# A nanobody against a SnoaL-like protein

The target is a SnoaL-like domain-containing protein from Betaproteobacteria.

Target sequence: MTISQAGADNWLRNYGKAWEEAAPQRAGELFTEDCRYYETPFSEPEIGRDGVAKYWQAVPDSQSDVVFQHMVLAVQGQTVIAHWSASFTRLPSGNHVRLDGVFVLEFTDAGLCSSLREWWHREETPPK

Starting nanobody, numbered sequentially along the chain: EVQLVESGGGLVQAGGSLRLSCVASGIELDDRIMAWYRQPPGNERDWVATIGDWFDAYADSVKGRFTVSRDNAKNTLYLQMNSLEPEDTATYYCWDARRKIWGQGTLVTVSS

Backbone model:
Amino acid sequence: MTISQAGADNWLRNYGKAWEEAAPQRAGELFTEDCRYYETPFSEPEIGRDGVAKYWQAVPDSQSDVVFQHMVLAVQGQTVIAHWSASFTRLPSGNHVRLDGVFVLEFTDAGLCSSLREWWHREETPPK
Amino acid sequence: EVQLVESGGGLVQAGGSLRLSCVASGIELDDRIMAWYRQPPGNERDWVATIGDWFDAYADSVKGRFTVSRDNAKNTLYLQMNSLEPEDTATYYCWDARRKIWGQGTLVTVSS
Repeated sequence: MTISQAGADNWLRNYGKAWEEAAPQRAGELFTEDCRYYETPFSEPEIGRDGVAKYWQAVPDSQSDVVFQHMVLAVQGQTVIAHWSASFTRLPSGNHVRLDGVFVLEFTDAGLCSSLREWWHREETPPK
Repeated sequence: EVQLVESGGGLVQAGGSLRLSCVASGIELDDRIMAWYRQPPGNERDWVATIGDWFDAYADSVKGRFTVSRDNAKNTLYLQMNSLEPEDTATYYCWDARRKIWGQGTLVTVSS
């Protein structure tokens, strides 16, 4: 499957909306049933929509006031490279968290993501 | 037994409209992720549109002209096709993401 820059942008917008709404099940629905979600290069990926939703449960459990931003950097065939950033308040500490990273995404079925790999940096600061 | 049955295809002049239907049996569409694909003569199947519970997505070639929707009371998926072009000529299939099953297809022919 080939995905366009506009299609990739729409998918990332939906990804961000799921995060901002703290909706792990909605995030899972953006992926294929057999997807692989590599939060880190150092451990086994989360597998499938249920794996994504389980991993994402940390969002409603520990995050508030999420803001997500993205920019599609490149699209080649089914592969998308994007820059993204997010900020949120960590609960219960109240710390302000900023994330800045890169996604490498694969789209093989029906505009759904079959592989997400991410690399990101985190800054966390106490509440004022 | 799960079956998906497409209908509504036919011959239409360029610039015209058609609405395709996909009636499901053996499953409830409800919030399932469903898609439309099309296979132009002599070519591979191409993705057209996807509908989930809370989102939809479209191939660039049909965005703004096609709309996917569903009616859960009728257990039916729809594809509204407007501003049809000869390049839209294809057999159209609905597809269920969960079971990865296809319908039998309905032929759309767009004449110039």

All structures and binding effects here come from computation, and none has been measured.

## CDR3 and the target's Glu33

The first trial makes the mutation R98K in the binder's CDR3, where Arg98 only grazes Glu33 on a target loop. Think of R98K as a predicted upgrade to binding. Lys98 keeps the positive charge and the same faint contact, so the interface offers no clear explanation. This variant becomes the baseline.

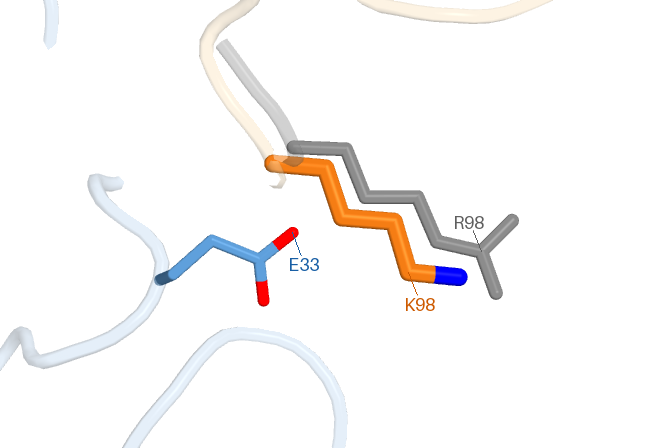
R98K beside the target's Glu33, with the old side chain in gray, the new one in orange and target residues in blue. Only one of the repeated predictions is pictured each time, with dashes for its possible hydrogen bonds; a bond that most other predictions lack is treated as absent in the text.

## The binder's loops around the target's Glu29

Next comes D53T in CDR2. The binder's Asp53 sits close to another negative charge, Glu29 on a target helix. The mutation leaves the nanobody a stronger binder in the model. Thr53 hydrogen-bonds to Glu29 and rests against it, probably replacing repulsion with a favorable polar contact. D53T joins the baseline.

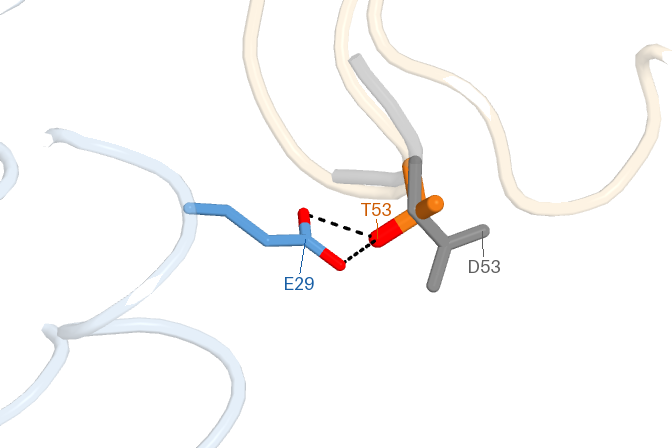
D53T next to the target's Glu29.

The third trial combines I33M, G52Y, T53S and F55D. The binder's Ile33, in CDR1, and Thr53 both touch Glu29, while Phe55 lies against the target's Glu29, Leu30 and Leu112. Gly52 has no consistent partner. This set may render the binder far less potent than the baseline, and no reliable bound structure emerges. Putting an acid between a glutamate and two leucines is a plausible culprit, though the four mutations cannot be separated.

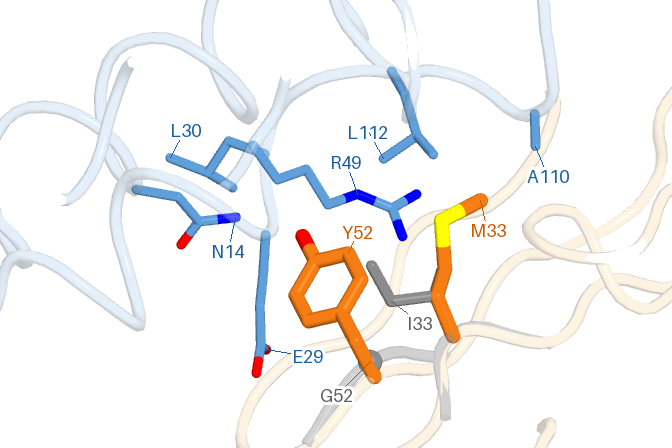
I33M and G52Y overlaid on the earlier pose, near the target's Glu29, Leu30, Arg49 and Leu112.

Another trial brings together I33D, A35I, D56T and K100N. Besides Ile33's contact with Glu29, these binder positions supply light touches from Ala35 to the target's Ala110 and from Asp56 to its Asn10, plus a salt bridge from Lys100 to its Asp34. Once this variant is adopted, the binder is expected to hold the target much more loosely. Its placement becomes uncertain. An added negative charge near Glu29 and the loss of a charged pair could each contribute, and the baseline stands.

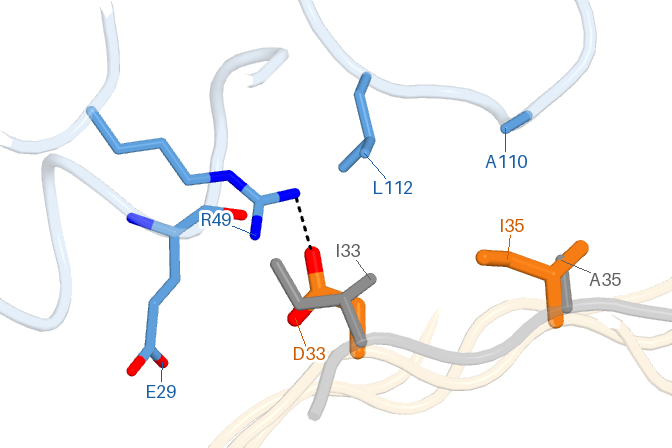
I33D and A35I with the target's Glu29, Arg49, Ala110 and Leu112.

T53K, made alone, replaces the threonine that hydrogen-bonds to Glu29. Bottom line on T53K: much poorer predicted binding, with no trustworthy pose. Lysine looks like a natural partner for glutamate, but it is long, and the target's positively charged Arg26 is also nearby. Since threonine outperforms both aspartate and lysine, the site seems to suit a short, neutral side chain.

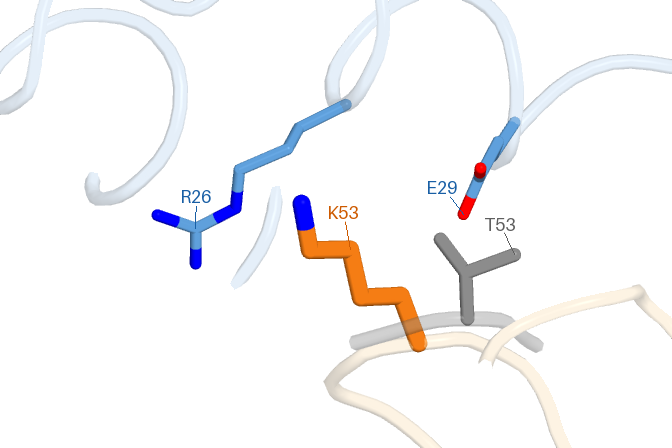
T53K near the target's Arg26 and Glu29.

## Contacts with the target's Ala110, Asn10 and Arg26

The sixth trial makes A35Q, T50Q, G52D and T53P. The binder's Ala35 brushes Ala110, and Thr50 leans on that target residue and hydrogen-bonds to its backbone. Gly52 has no steady contact, and Thr53 bonds to Glu29. With these mutations, the modelled interaction is severely undermined, and the binder finds no convincing position. Glutamines may crowd Ala110, and proline cannot donate a hydrogen bond, but no single cause is isolated.

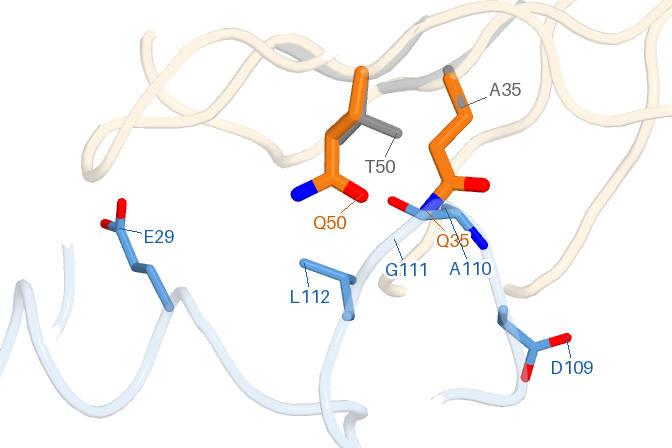
T50Q and A35Q overlaid on the earlier pose, with the target's Glu29 and Asp109 through Leu112.

A57N changes a CDR2 alanine that just reaches the target's Asn10. Think of it as a large downgrade to predicted binding. Yet Asn57 sits against Asn10 and hydrogen-bonds both to it and to the backbone of the target's Gly7. Elsewhere, the binder's Ile33, Asp56 and Lys98 gain contacts, while its Trp47 loses touch with Gly111 and its Lys100 loses the salt bridge to Asp34. These trades do not clearly account for such a drop, a reminder that extra hydrogen bonds need not make a better design. Ala57 stays.

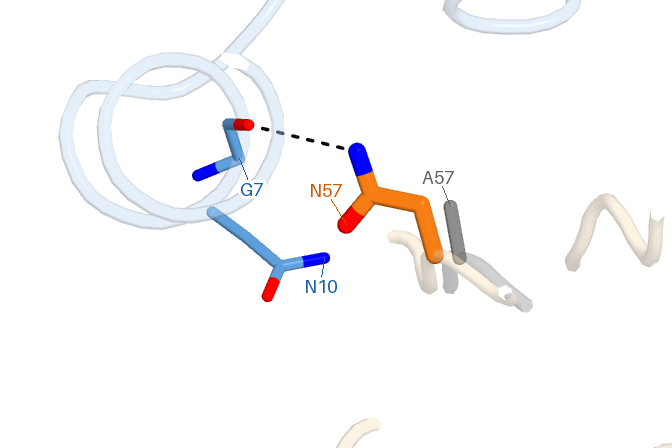
A57N beside the target's Gly7 and Asn10.

The next trial applies I33L, G52N, W54M and K98R. The binder's Trp54 spreads across the target's Asn14, Lys17, Ala18, Arg26 and Leu30, with hydrogen bonds to Glu29 and the Arg26 backbone. Ile33 touches Glu29, Gly52 has no regular partner, and Lys98 skims the target's Glu33. The combination leaves a far weaker binder by prediction, without a dependable pose. Methionine lacks tryptophan's flat ring and hydrogen-bond donor, which may matter, though the set also reverses the earlier R98K gain.

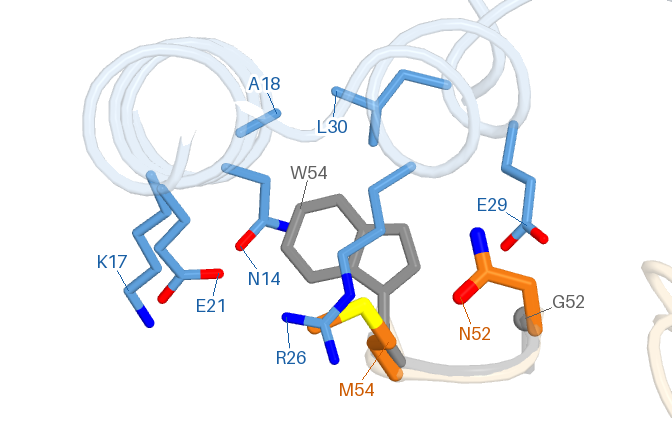
W54M and G52N overlaid on the earlier pose, with the target's Asn14, Lys17, Ala18, Arg26, Glu29 and Leu30.

## CDR2 and CDR1 against the target's helices

The ninth trial makes W54Y, F55Y, D56I and R99T. In the binder, Trp54 covers the patch from Asn14 to Leu30, Phe55 meets Glu29, Leu30 and Leu112, Asp56 grazes Asn10, and Arg99 has no lasting contact. These mutations may render the binder more potent, and all four enter the baseline.

Tyr54 covers less ground, resting on Arg26 and Glu29. Tyr55 reaches further, touching the target's Trp11, Asn14, Leu30, Gly111 and Leu112 and hydrogen-bonding to the Gly111 backbone. Both tyrosines use their own backbones to bond to Glu29, Ile56 does likewise with Asn10, and Thr99 stays unengaged. The binder's Ile33 gains Leu112, and its framework Tyr37 moves its hydrogen bond from Ala110 to Asp109, while Trp47 loses Gly111 and Thr53 lies less snugly on Glu29. Tyr55 is an appealing explanation, adding a polar tip to a ring in a partly hydrophobic pocket, but the credit belongs to the set.

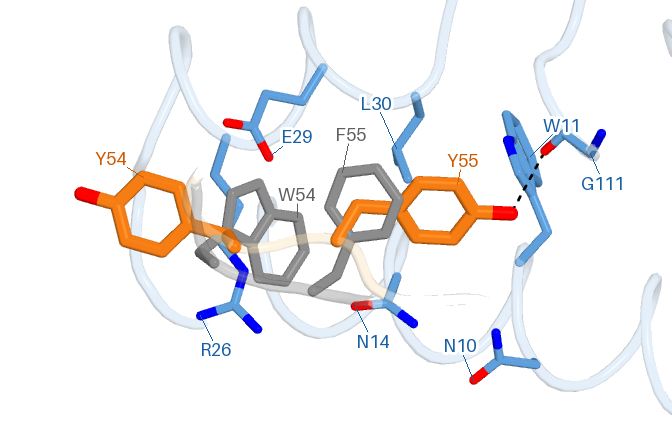
F55Y and W54Y among the target's Asn10, Trp11, Asn14, Arg26, Glu29, Leu30 and Gly111.

Y54R then replaces the ring that lies on the target's Arg26 and Glu29. Once this variant is adopted, the binder is predicted to bind much more loosely, and the model cannot settle on a complex. Arginine might pair with Glu29, but it would also face Arg26 and give up the aromatic surface. The baseline keeps Tyr54.

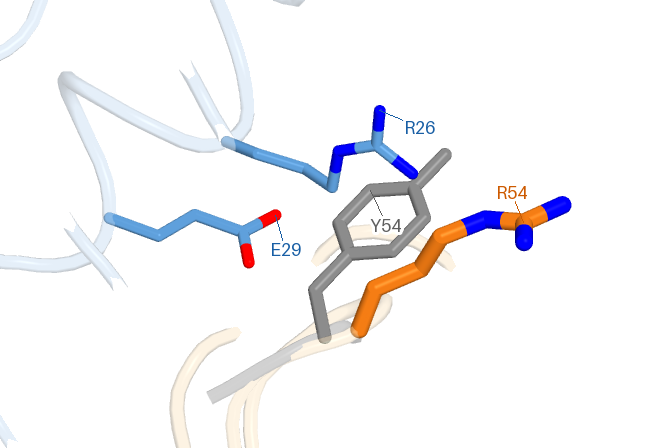
Y54R with the target's Arg26 and Glu29.

I33K turns to CDR1, where the binder's Ile33 now nestles against the target's Glu29, Arg49 and Leu112. Bottom line on I33K: far poorer computed binding, with no credible docking position. A compact hydrophobic side chain probably suits Leu112 and the carbon stems of its charged neighbors, whereas lysine could bring a positive charge too near Arg49.

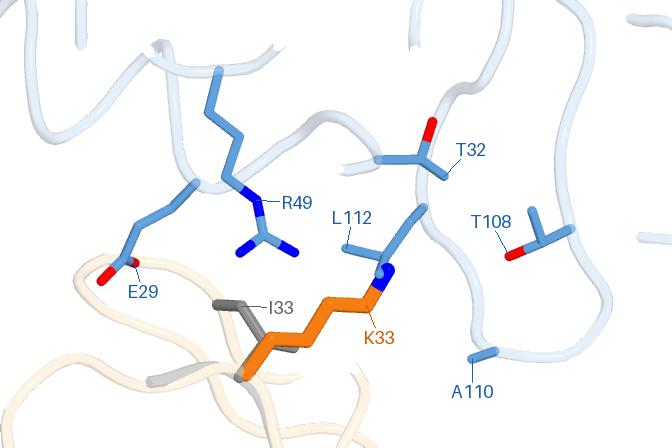
I33K overlaid on the earlier pose, with the target's Glu29, Arg49, Ala110 and Leu112.

The twelfth trial combines I33F, G52D, I56V and A97S. The binder's Ile33 occupies that same niche, Gly52 now brushes Glu29, Ile56 bonds to Asn10 through its backbone, and Ala97 lightly touches Arg49. Once these are made, the predicted interaction is badly undermined and the pose is left unresolved. Phenylalanine may be too bulky, and Asp52 could repel Glu29, but neither idea is tested alone.

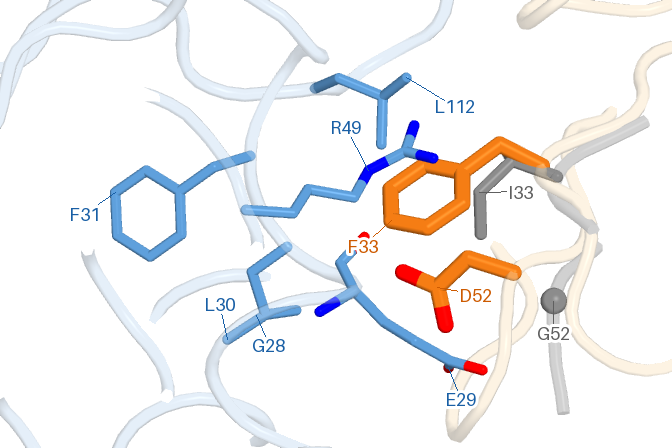
I33F and G52D overlaid on the earlier pose, near the target's Glu29, Leu30, Arg49 and Leu112.

## The edge of CDR2 by the target's Asn10

I56V by itself shortens the binder residue whose backbone hydrogen-bonds to Asn10. Think of it as roughly neutral for predicted binding. Val56 keeps the bond, as one would expect of a contact that does not use the side chain. This suggests that the preceding trial's loss owes more to its other mutations. The baseline retains Ile56.

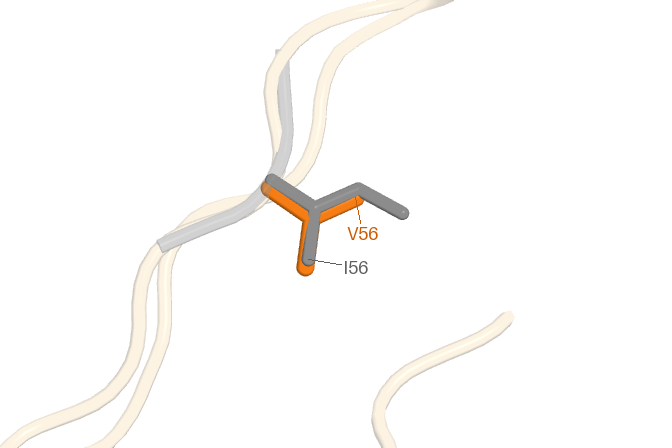
I56V, with no target residue close enough to be drawn.

A57S adds a hydroxyl to the binder's Ala57, still in faint contact with Asn10. It leaves the nanobody about as good a binder in the model. Ser57 touches Asn10 just as lightly and is not carried forward. Alongside the asparagine result, obtained on an earlier baseline, this suggests that small side chains fit here.

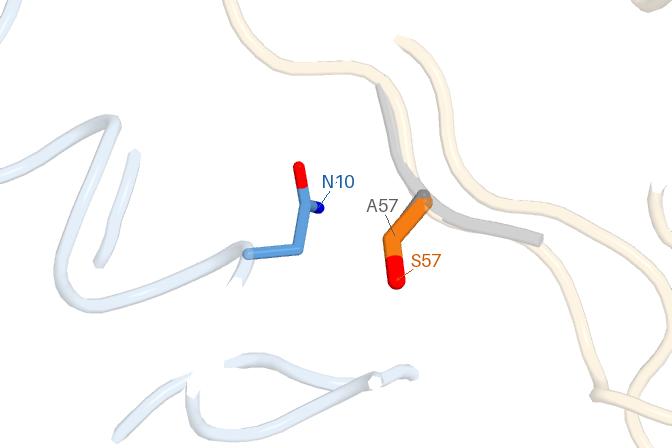
A57S next to the target's Asn10.

## The target's Arg26 and Glu29

Y54D puts an acid in place of the binder's tyrosine on Arg26 and Glu29. It may render the binder much less potent than the baseline. Asp54 forms a salt bridge with Arg26, but also lands near the target's negatively charged Glu21. The whole binder shifts, parting Ile33 from Leu112 and Tyr37 from Asp109. With both charges faring poorly at position 54, a neutral ring seems the better match for this surface of mixed charge.

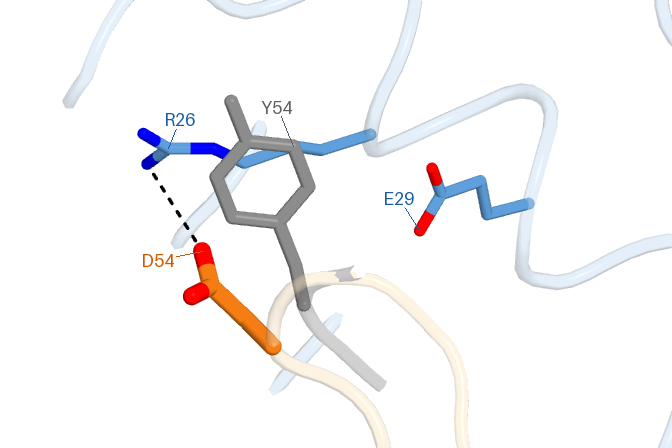
Y54D beside the target's Arg26 and Glu29.

I33V, T50N, G52Q and T53V are tried together. The binder's Ile33 contacts Glu29, Arg49 and Leu112, Thr50 bonds to the Ala110 backbone, Gly52 skims Glu29, and Thr53 bonds to Glu29 through both backbone and side chain. Once this variant is adopted, the binder is expected to bind far more loosely, with no well-defined pose. Valine lacks Thr53's hydroxyl, and glutamine may crowd position 52, though the blame cannot be assigned.

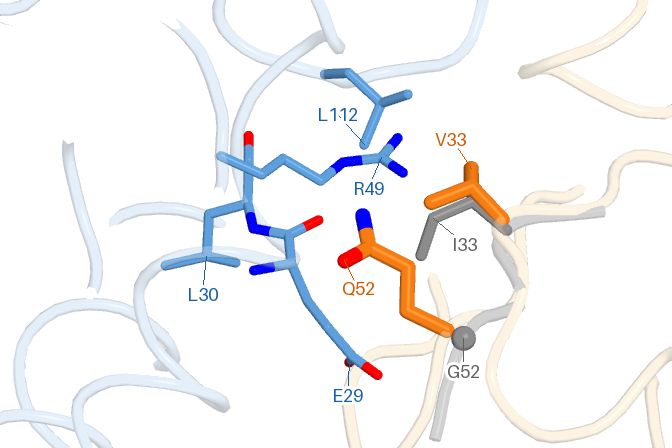
I33V and G52Q overlaid on the earlier pose, with the target's Glu29, Leu30, Arg49 and Leu112.

## What this target wants

The best design is the baseline from the ninth trial, carrying D53T, W54Y, F55Y, D56I, Lys98 from R98K, and R99T. It is predicted to bind far better than the starting nanobody, and its interface is modelled with confidence.

Final sequence: EVQLVESGGGLVQAGGSLRLSCVASGIELDDRIMAWYRQPPGNERDWVATIGTYYIAYADSVKGRFTVSRDNAKNTLYLQMNSLEPEDTATYYCWDAKTKIWGQGTLVTVSS

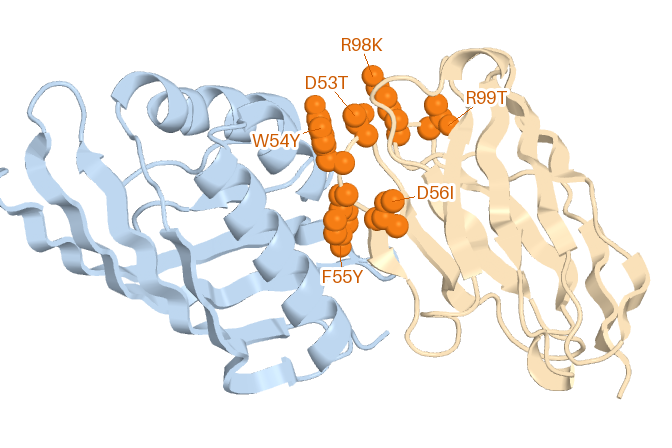
The final complex, with the target in pale blue, the binder in pale orange and side chains that differ from the start as orange spheres.

The predictions favor a binder whose CDR2 gathers around the target's Glu29. Binder position 53 suits a short, neutral hydrogen-bond donor such as threonine. Position 54 suits an aromatic ring over Arg26, and a tyrosine at 55 reaches Trp11, Leu30, Gly111 and Leu112. In CDR1, isoleucine at 33 provides hydrophobic contact with Leu112 and Arg49.

Around this core, the binder's Tyr37, Trp47 and Thr50 hold the target's Asp109–Ala110 loop, and its Asp60 bonds to Ser4. Lysine is preferred over arginine at 98. Position 56 accepts isoleucine or valine, and 57 alanine or serine.

The predictions disfavor aspartate or lysine at 53, aspartate or arginine at 54, lysine at 33 and asparagine at 57. Keeping Gly52 is prudent, although it was only ever replaced alongside other residues. Above all, the models favor neutral, well-fitted side chains around Glu29 over new charges aimed at a single partner.